The target is a T9SS C-terminal target domain-containing protein from Chryseobacterium nematophagum, or possibly one domain of it. Its binding site spans several beta strands and a loop, where aromatic and methionine side chains lie among polar and charged ones. The binder is a nanobody of 120 residues.

Target sequence: MCSASINVLGLHDIAGVKNDIVDIFPTPTKDLITILSNENLKSYNIFDESGKMVLSFFFKGNKKEIDLSILKPGDYIIMIETETKTINKKIIKQ

Starting nanobody sequence: QVQLQESGGGLVQPGGSLRLSCTASESISSLNAMGWYRQISGKERELVARISTGSDVSDYSDSVKGRFTITRDNTKNTVYLQMNSLKRGDTAVYYCNAIKLLSDDAEQIWGQGTQVTVSS

The predicted pose of the binder on its target:
């Protein structure tokens, strides 16, 4: 259990807010985002508002910088696979 | 509710080829991506290849790039994995996988798996 006793049970856990092992920033972004994870990552997959997968990438590591400059401005969903789970997050591209 | 059925597994010699098929019970245009995972005996299931159902975007794990090709045929609701230059290390159960986006979440749908054995 990675620091879970401190983070999961601490005062920073607000009722109804999920404690994420993956952080994505910045959002909104003009070009770049960074994925940071406590676990090794397996892939990320980015879907546009219509549900079309526009980027997919397989890799190992716990940090990845992604260039979104080719994507048009709008809202996207990034699906991130880690060793233990799948996590979805919203990205706002400017 | 969506079901995935794999076929095309079997026994092949090193250097040989196989083509896996995965047919969805519904139109794959209602899904967002499809792909293949594999589980090598004694290891965790690992992602092999994935393709968008709505575009030509695809990706591959480093261990199969240049040897495996994922394609789809929307009229048959089928995704294919062409596996060339097979190696003993490719021996695994291969699972078809689909991604269906929900409002704030994604659902993964799995097939039953098909065995691929690469043996001299």
């Amino acid at each position: 259990m990675c620091s879970a006793s401190i983070n999961v049970l601490g005062l920073h856990d607000i009722a109804g807010v999920k404690n994420d092992i993956v952080d994505i920033f910045p959002t909104p972004t003009k070009d770049l985002i960074t994925i940071l994870s406590n676990e090794n990552l397996k892939s990320y997959n980015i879907f546009d508002e219509s549900g079309k997968m526009v980027l997919s990438f397989f890799f190992k590591g716990n940090k990845k910088e992604i260039d979104l400059s080719i994507l048009k401005p709008g809202d996207y969903i990034i699906m991130i696979e880690t060793e233990t789970k799948t996590i979805n997050k919203k990205i706002i591209k400017q | 509710q969506v079901q995935l059925q794999e076929s095309g597994g079997g026994l092949v010699q090193p250097g040989g080829s196989l083509r896996l098929s995965c047919t969805a019970s519904e139109s794959i245009s209602s899904l967002n991506a499809m792909g293949w995972y594999r589980q090598i005996s004694g290891k965790e299931r690992e992602l092999v290849a994935r393709i968008s159902t709505g575009s030509d975007v695809s990706d591959y794990s480093d261990s199969v790039k240049g040897r495996f090709t994922i394609t789809r045929d929307n009229t048959k609701n089928t995704v294919y994995l062409q596996m060339n230059s097979l190696k003993r290390g490719d021996t695994a159960v291969y699972y078809c996988n689909a991604i269906k986006l929900l409002s704030d979440d994604a659902e993964q749908i799995w097939g039953q798996g098909t065995q691929v054995t690469v043996s001299s």

All structures and outcomes here are computed from models of the interface, and none is measured. Residues are numbered sequentially along each chain, without an antibody numbering scheme.

The target offers nonpolar surface at F47, M53, F58 and M79, charges at K42, K52 and E81, and exposed backbone around G51 to M53. Every edit is made in the nanobody, and each variant is compared with the template, the best design so far.

The first variant changes L to I at position 101, in CDR3, where leucine rests against target F47. This edit likely disfavors complex formation. Isoleucine keeps that contact, but binder R50 loses its salt bridge to target E81, and binder S52 its hydrogen bond to the target's M53 backbone. The altered shape may shift how the whole nanobody sits.

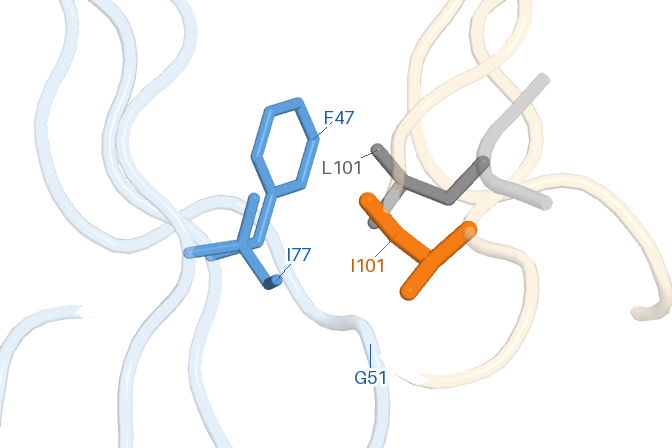
L to I at position 101 near target F47, G51 and I77, with the old side chain gray, the new one orange and target residues blue. Here and below, any dashes link polar atoms that lie close in one sampled model; some don't hold up in repeat predictions, and the text doesn't count them.

The next variant pairs A to L at position 33, in CDR1, with D to Q at position 105, in CDR3. The alanine touches target M53, and the aspartate grazes target N88. This mutant should bind far less avidly than the template. No reliable pose emerges. Leucine may be too large for the space beside M53, though the two edits cannot be separated.

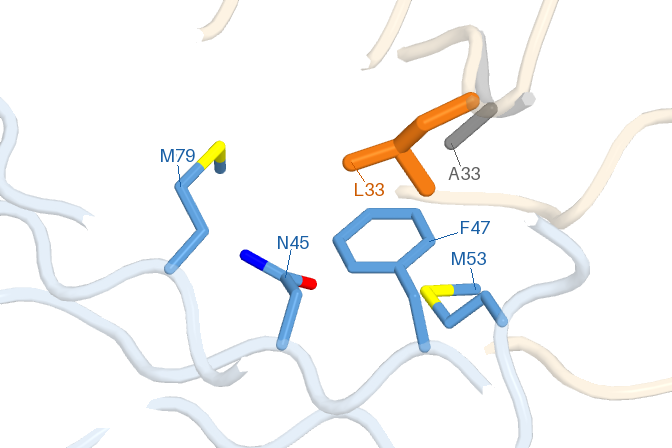
A to L at position 33, with target N45, F47, M53 and M79.

R to Y at position 50 replaces a CDR2 arginine that hydrogen-bonds to target N45, lies against M53 and F58, and forms a salt bridge with E81. Swapped into the template, the change is predicted to impair binding severely. The model cannot place the nanobody with confidence. Tyrosine offers nonpolar surface, but presumably cannot replace a long, flexible side chain ending in a positive charge and hydrogen-bond donors.

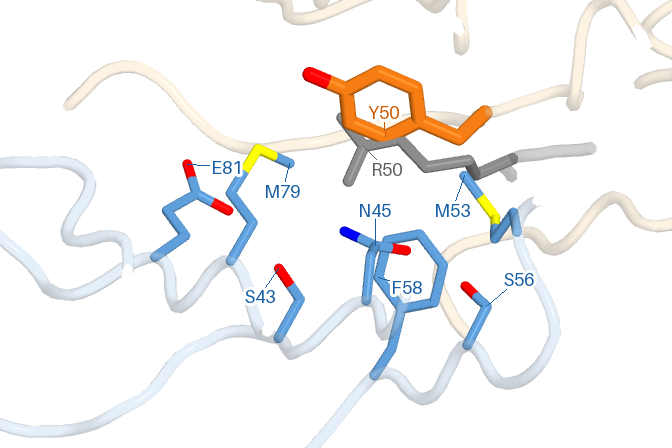
R to Y at position 50, with target N45, M53, F58 and E81.

V to I at position 57 comes with D to Y at position 104. The CDR2 valine sits against target V54 and L55, while the CDR3 aspartate only brushes target N88. Here, predicted binding deteriorates. The pose is uncertain, so the contacts cannot show whether the extra carbon or the new ring is responsible.

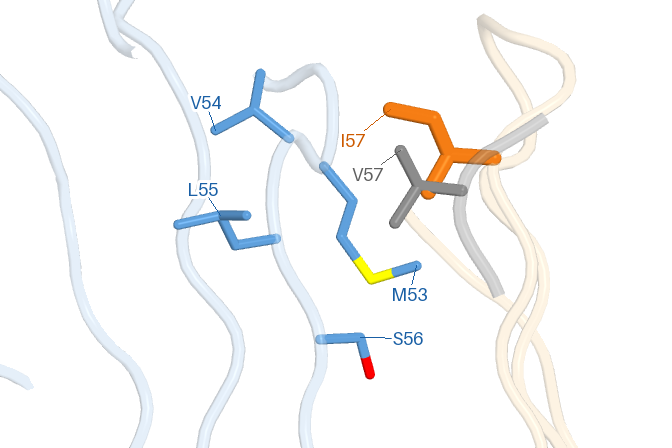
V to I at position 57, with target M53, V54, L55 and S56.

Another variant combines A to P at position 33, D to N at position 59 and L to F at position 101. The alanine meets target M53 and the leucine F47; the aspartate, in CDR2, contacts target S56 and F58 and hydrogen-bonds to the F58 backbone. Together the edits likely disfavor complex formation strongly. No dependable arrangement is found. Proline's backbone constraint, the lost charge and phenylalanine's bulk are all possible causes.

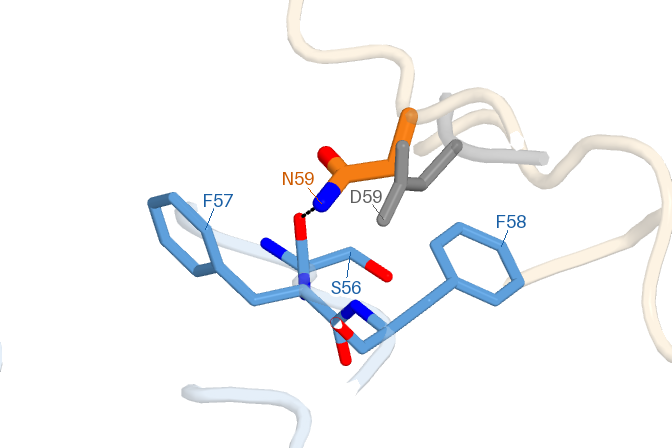
D to N at position 59, with target S56, F57 and F58.

N to T at position 32 is tried with D to Q at position 105. The CDR1 asparagine leans on target F47 and hydrogen-bonds to the backbone of G51, whereas the aspartate hardly reaches target N88. The mutant should bind much less avidly than the template. Its position on the target is unresolved. Branched threonine may fit poorly against the target loop, but the glutamine could also contribute.

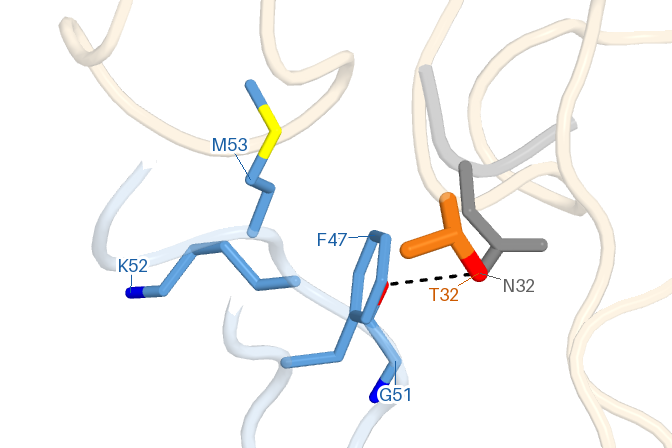
N to T at position 32, with target F47, G51, K52 and M53.

S to Y at position 103 and D to T at position 105 both fall in CDR3. The serine has no lasting target contact, and the aspartate skims target N88. Introduced together, the changes boost predicted binding. The new side chains engage the target no more than the old, but the backbone of binder A106 gains a hydrogen bond to target N88. The loop may settle more favorably, through either edit or both. This variant becomes the template.

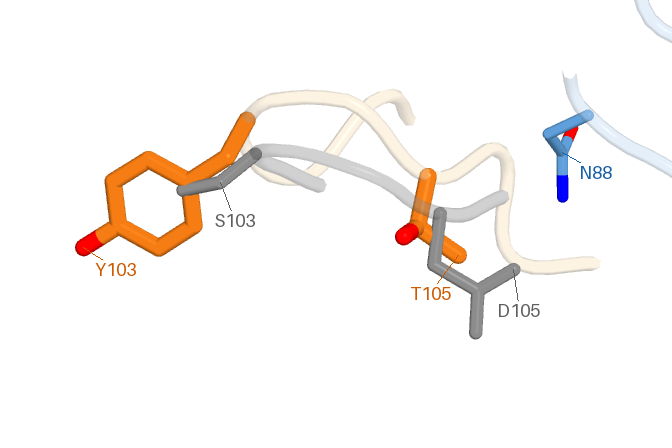
S to Y at position 103 and D to T at position 105, with target N88.

G to F at position 54 accompanies Q to Y at position 108. The CDR2 glycine lies at the fringe of target K52, and the CDR3 glutamine hydrogen-bonds to target T86. For this pair, modelled binding deteriorates sharply. Phenylalanine reaches K52, and tyrosine keeps the T86 bond while pressing against target E81. Elsewhere, binder E44 loses its salt bridge to target K42, and binder I99 leaves target F47. These shifts do not clearly explain so large a decline.

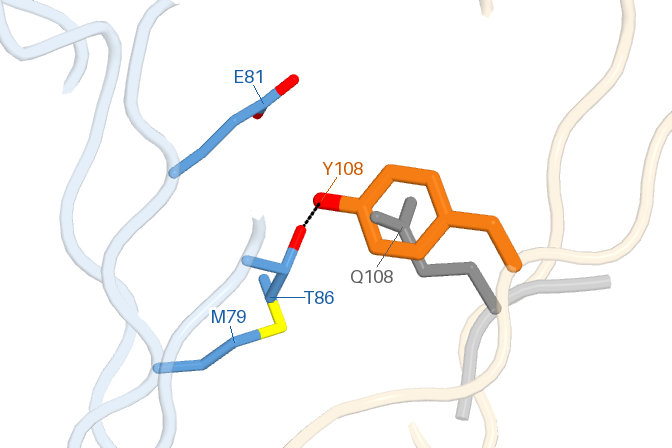
Q to Y at position 108, with target M79, E81 and T86.

The next edits are N to L at position 32, G to V at position 54 and I to V at position 99. The asparagine contacts target F47 and G51, the glycine grazes K52, and the CDR3 isoleucine rests on F47 and M79. The combination likely weighs heavily against complex formation. No trustworthy pose results. A lost hydrogen bond, a stiffer CDR2 or reduced nonpolar contact could each contribute.

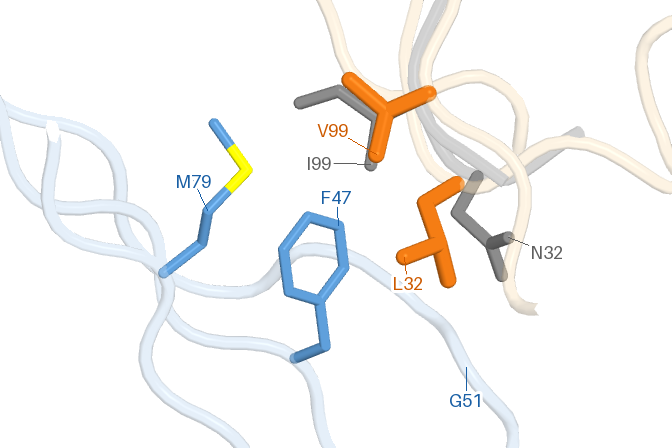
N to L at position 32 and I to V at position 99, laid onto the earlier design's pose, with target F47, G51 and M79.

N to M at position 32 is paired with S to F at position 52. The asparagine bonds to the target backbone at G51; the CDR2 serine does so at M53 and also lies against that residue. This mutant should bind far less avidly than the template. Its placement is uncertain. Neither new side chain can donate the original hydrogen bond, and a ring may crowd the target backbone.

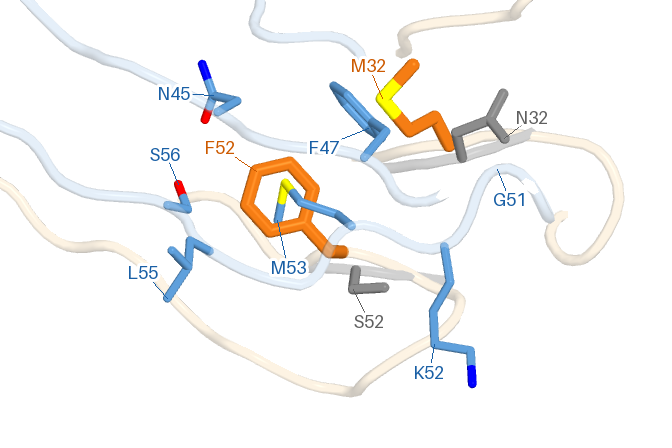
N to M at position 32 and S to F at position 52, laid onto the earlier design's pose, with target F47, G51, K52 and M53.

R to K at position 50, S to R at position 52 and I to L at position 99 come together. The original residues engage target N45, M53, F58 and E81; the M53 backbone; and F47 and M79, respectively. In the template, these changes are expected to impair binding greatly. The model finds no convincing complex. Keeping the charge at 50 and the size at 99 is not enough here, although the bulky arginine at 52 could be the main problem.

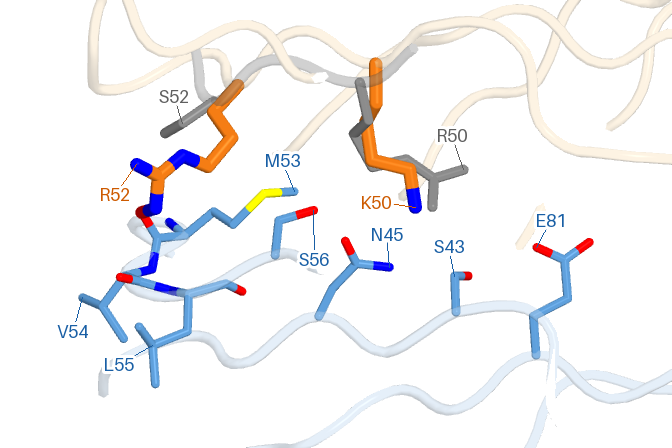
R to K at position 50 and S to R at position 52, with target N45, M53 and E81.

N to I at position 32 joins R to Q at position 50 and G to E at position 54. The asparagine touches target F47 and G51, the arginine bridges to E81 among its other contacts, and the glycine borders K52. Predicted binding falls steeply. The pose is again unreliable. Glutamine cannot form the salt bridge, which is one plausible cause among the three edits.

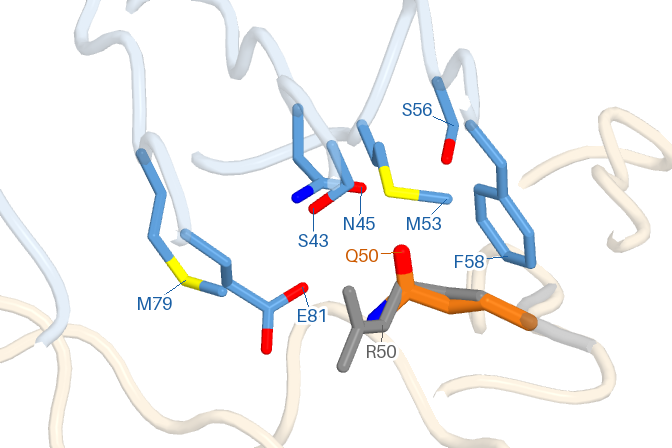
R to Q at position 50, laid onto the earlier design's pose, with target N45, M53, F58 and E81.

V to I at position 57 returns, with E to G at position 107 and Q to W at position 108. The valine contacts target V54 and L55, the glutamate has no regular partner, and the glutamine bonds to target T86. The set likely disfavors complex formation markedly. No clear binding geometry appears. Both variants with I57 fare poorly, but neither isolates it, and a looser CDR3 or a bulky tryptophan may matter too.

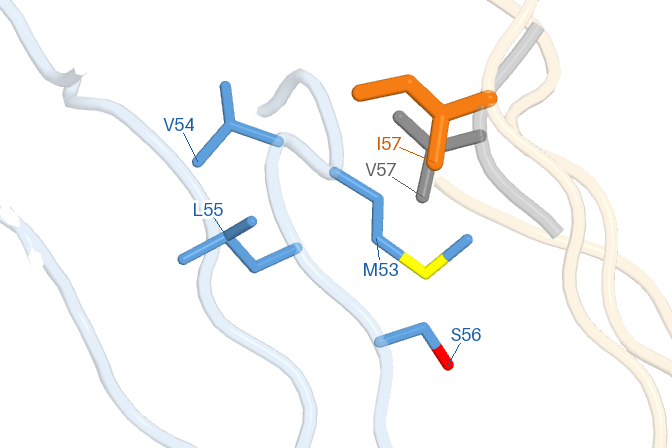
V to I at position 57, with target M53, V54, L55 and S56.

Q to K at position 108 alone replaces the glutamine that hydrogen-bonds to target T86. This mutant should bind more avidly than the template. Lysine keeps that bond, lies along target E81 and T86, and adds a salt bridge to E81. Binder E44 and I99 lose the same contacts as in the Y108 variant, so the new charge pairing is the likely advantage. K108 is carried into the template.

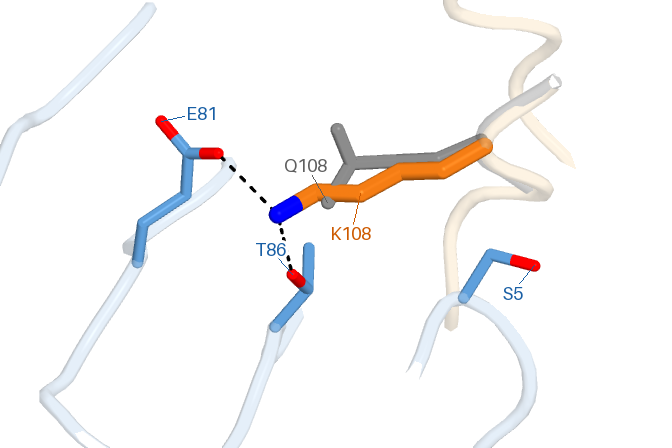
Q to K at position 108, with the old binder laid onto the new pose, beside target E81 and T86.

A to V at position 33 enlarges the side chain that touches target M53. Swapped in alone, it is predicted to impair binding severely. Valine contacts target F47 as well as M53, and binder R50 and V57 also gain contacts, so the contacts do not explain the result. Given the leucine and proline variants too, the position probably has little room beyond a methyl group.

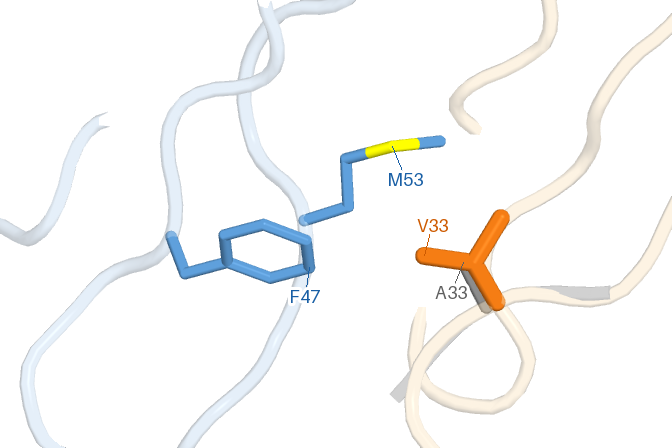
A to V at position 33, with target F47 and M53.

L to V at position 31, N to G at position 32 and L to V at position 101 each shorten a side chain. Binder L31 has no persistent contact, N32 meets target F47 and G51, and L101 meets target F47. With these edits, computed binding improves. The backbones of binder S29 and V31 now hydrogen-bond to target K52, and G32 bonds backbone to backbone with target M53. V101 touches target F47 and G51. Less bulk may let CDR1 lie closer to the target loop, though no edit can be credited alone. All three enter the template.

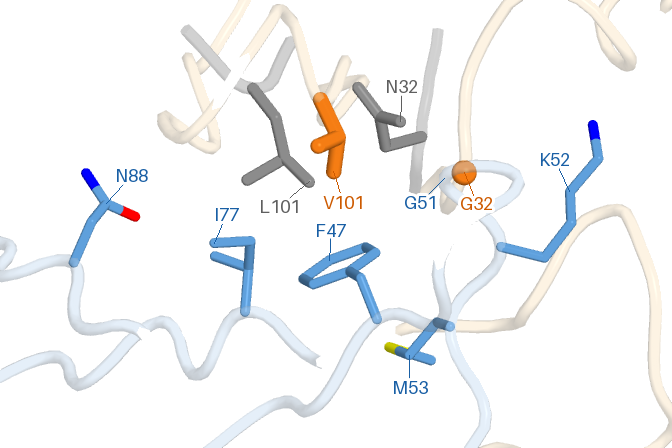
N to G at position 32 and L to V at position 101, with target F47, G51, K52 and M53.

S to N at position 30, T to L at position 53 and T to E at position 105 alter the rim. Binder S30 and T53 graze target K52, and T105 grazes target N88. The edits likely disfavor complex formation strongly. N30 and L53 make no stable contact, and E105 stays marginal. Binder S29 and V31 lose their bonds to target K52, and binder R50 leaves target F58, suggesting that peripheral edits can disturb their neighbors.

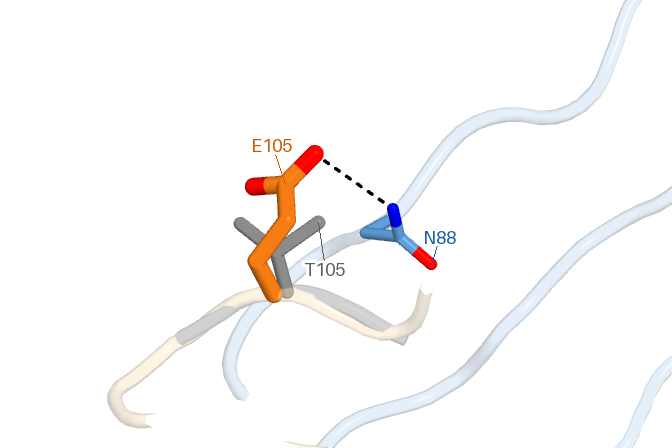
T to E at position 105, with target N88.

G to S at position 32 is combined with I to V at position 99. The glycine pairs with the target's M53 backbone, and the isoleucine lies on target F47 and M79. The mutant should bind much less avidly than the template. Valine keeps both partners. Serine contacts target F47 and G51 as asparagine did, while the glycine's backbone pairing and the bonds from binder S29 and V31 to target K52 disappear. Even a small side chain may undo the CDR1 arrangement, although the valine's share is unknown.

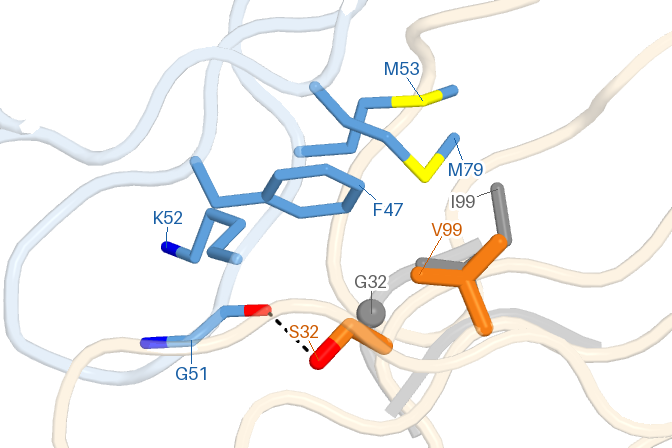
G to S at position 32 and I to V at position 99, with target F47, G51, K52, M53 and M79.

The best design overall carries V31, G32, V101, Y103, T105 and K108. It is predicted to bind far better than the starting nanobody, with a confidently modelled interface.

Final nanobody sequence: QVQLQESGGGLVQPGGSLRLSCTASESISSVGAMGWYRQISGKERELVARISTGSDVSDYSDSVKGRFTITRDNTKNTVYLQMNSLKRGDTAVYYCNAIKVLYDTAEKIWGQGTQVTVSS

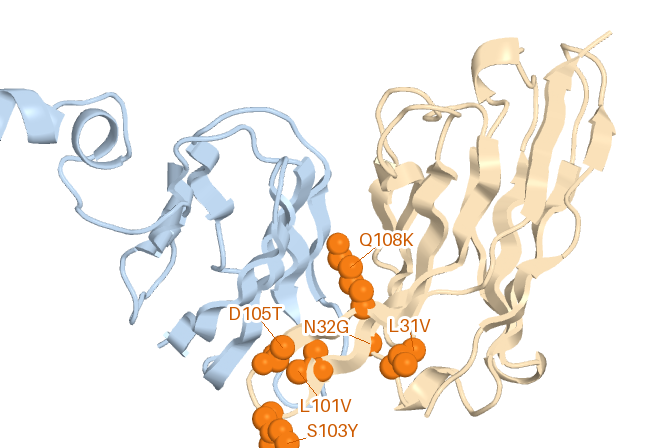
The final complex, with the target pale blue, the binder pale orange and side chains that differ from the start as orange spheres.

Against this target, the predictions favor a compact CDR1, with binder G32 and A33 beside target M53 and backbone hydrogen bonds to target K52. They favor arginine at binder position 50 and lysine at 108, both pairing with target E81, which also bonds to binder Y37. Binder I99, V101 and A106 supply modest aliphatic groups for the target's F47 and M79 patch. Small polar residues at binder positions 52, 55 and 59 meet the target backbone, while binder V57 covers target V54 and L55 and binder L47 covers target F58.

The clearest things to avoid, from single edits, are valine at binder position 33 and tyrosine at 50, with a milder predicted penalty for isoleucine at 101. Combined edits also caution against side chains at 32 once glycine is in place, bulk at 52 and 54, aromatics at 108 and replacing I99. Overall, the models favor close backbone fit and well-placed positive charge over added bulk.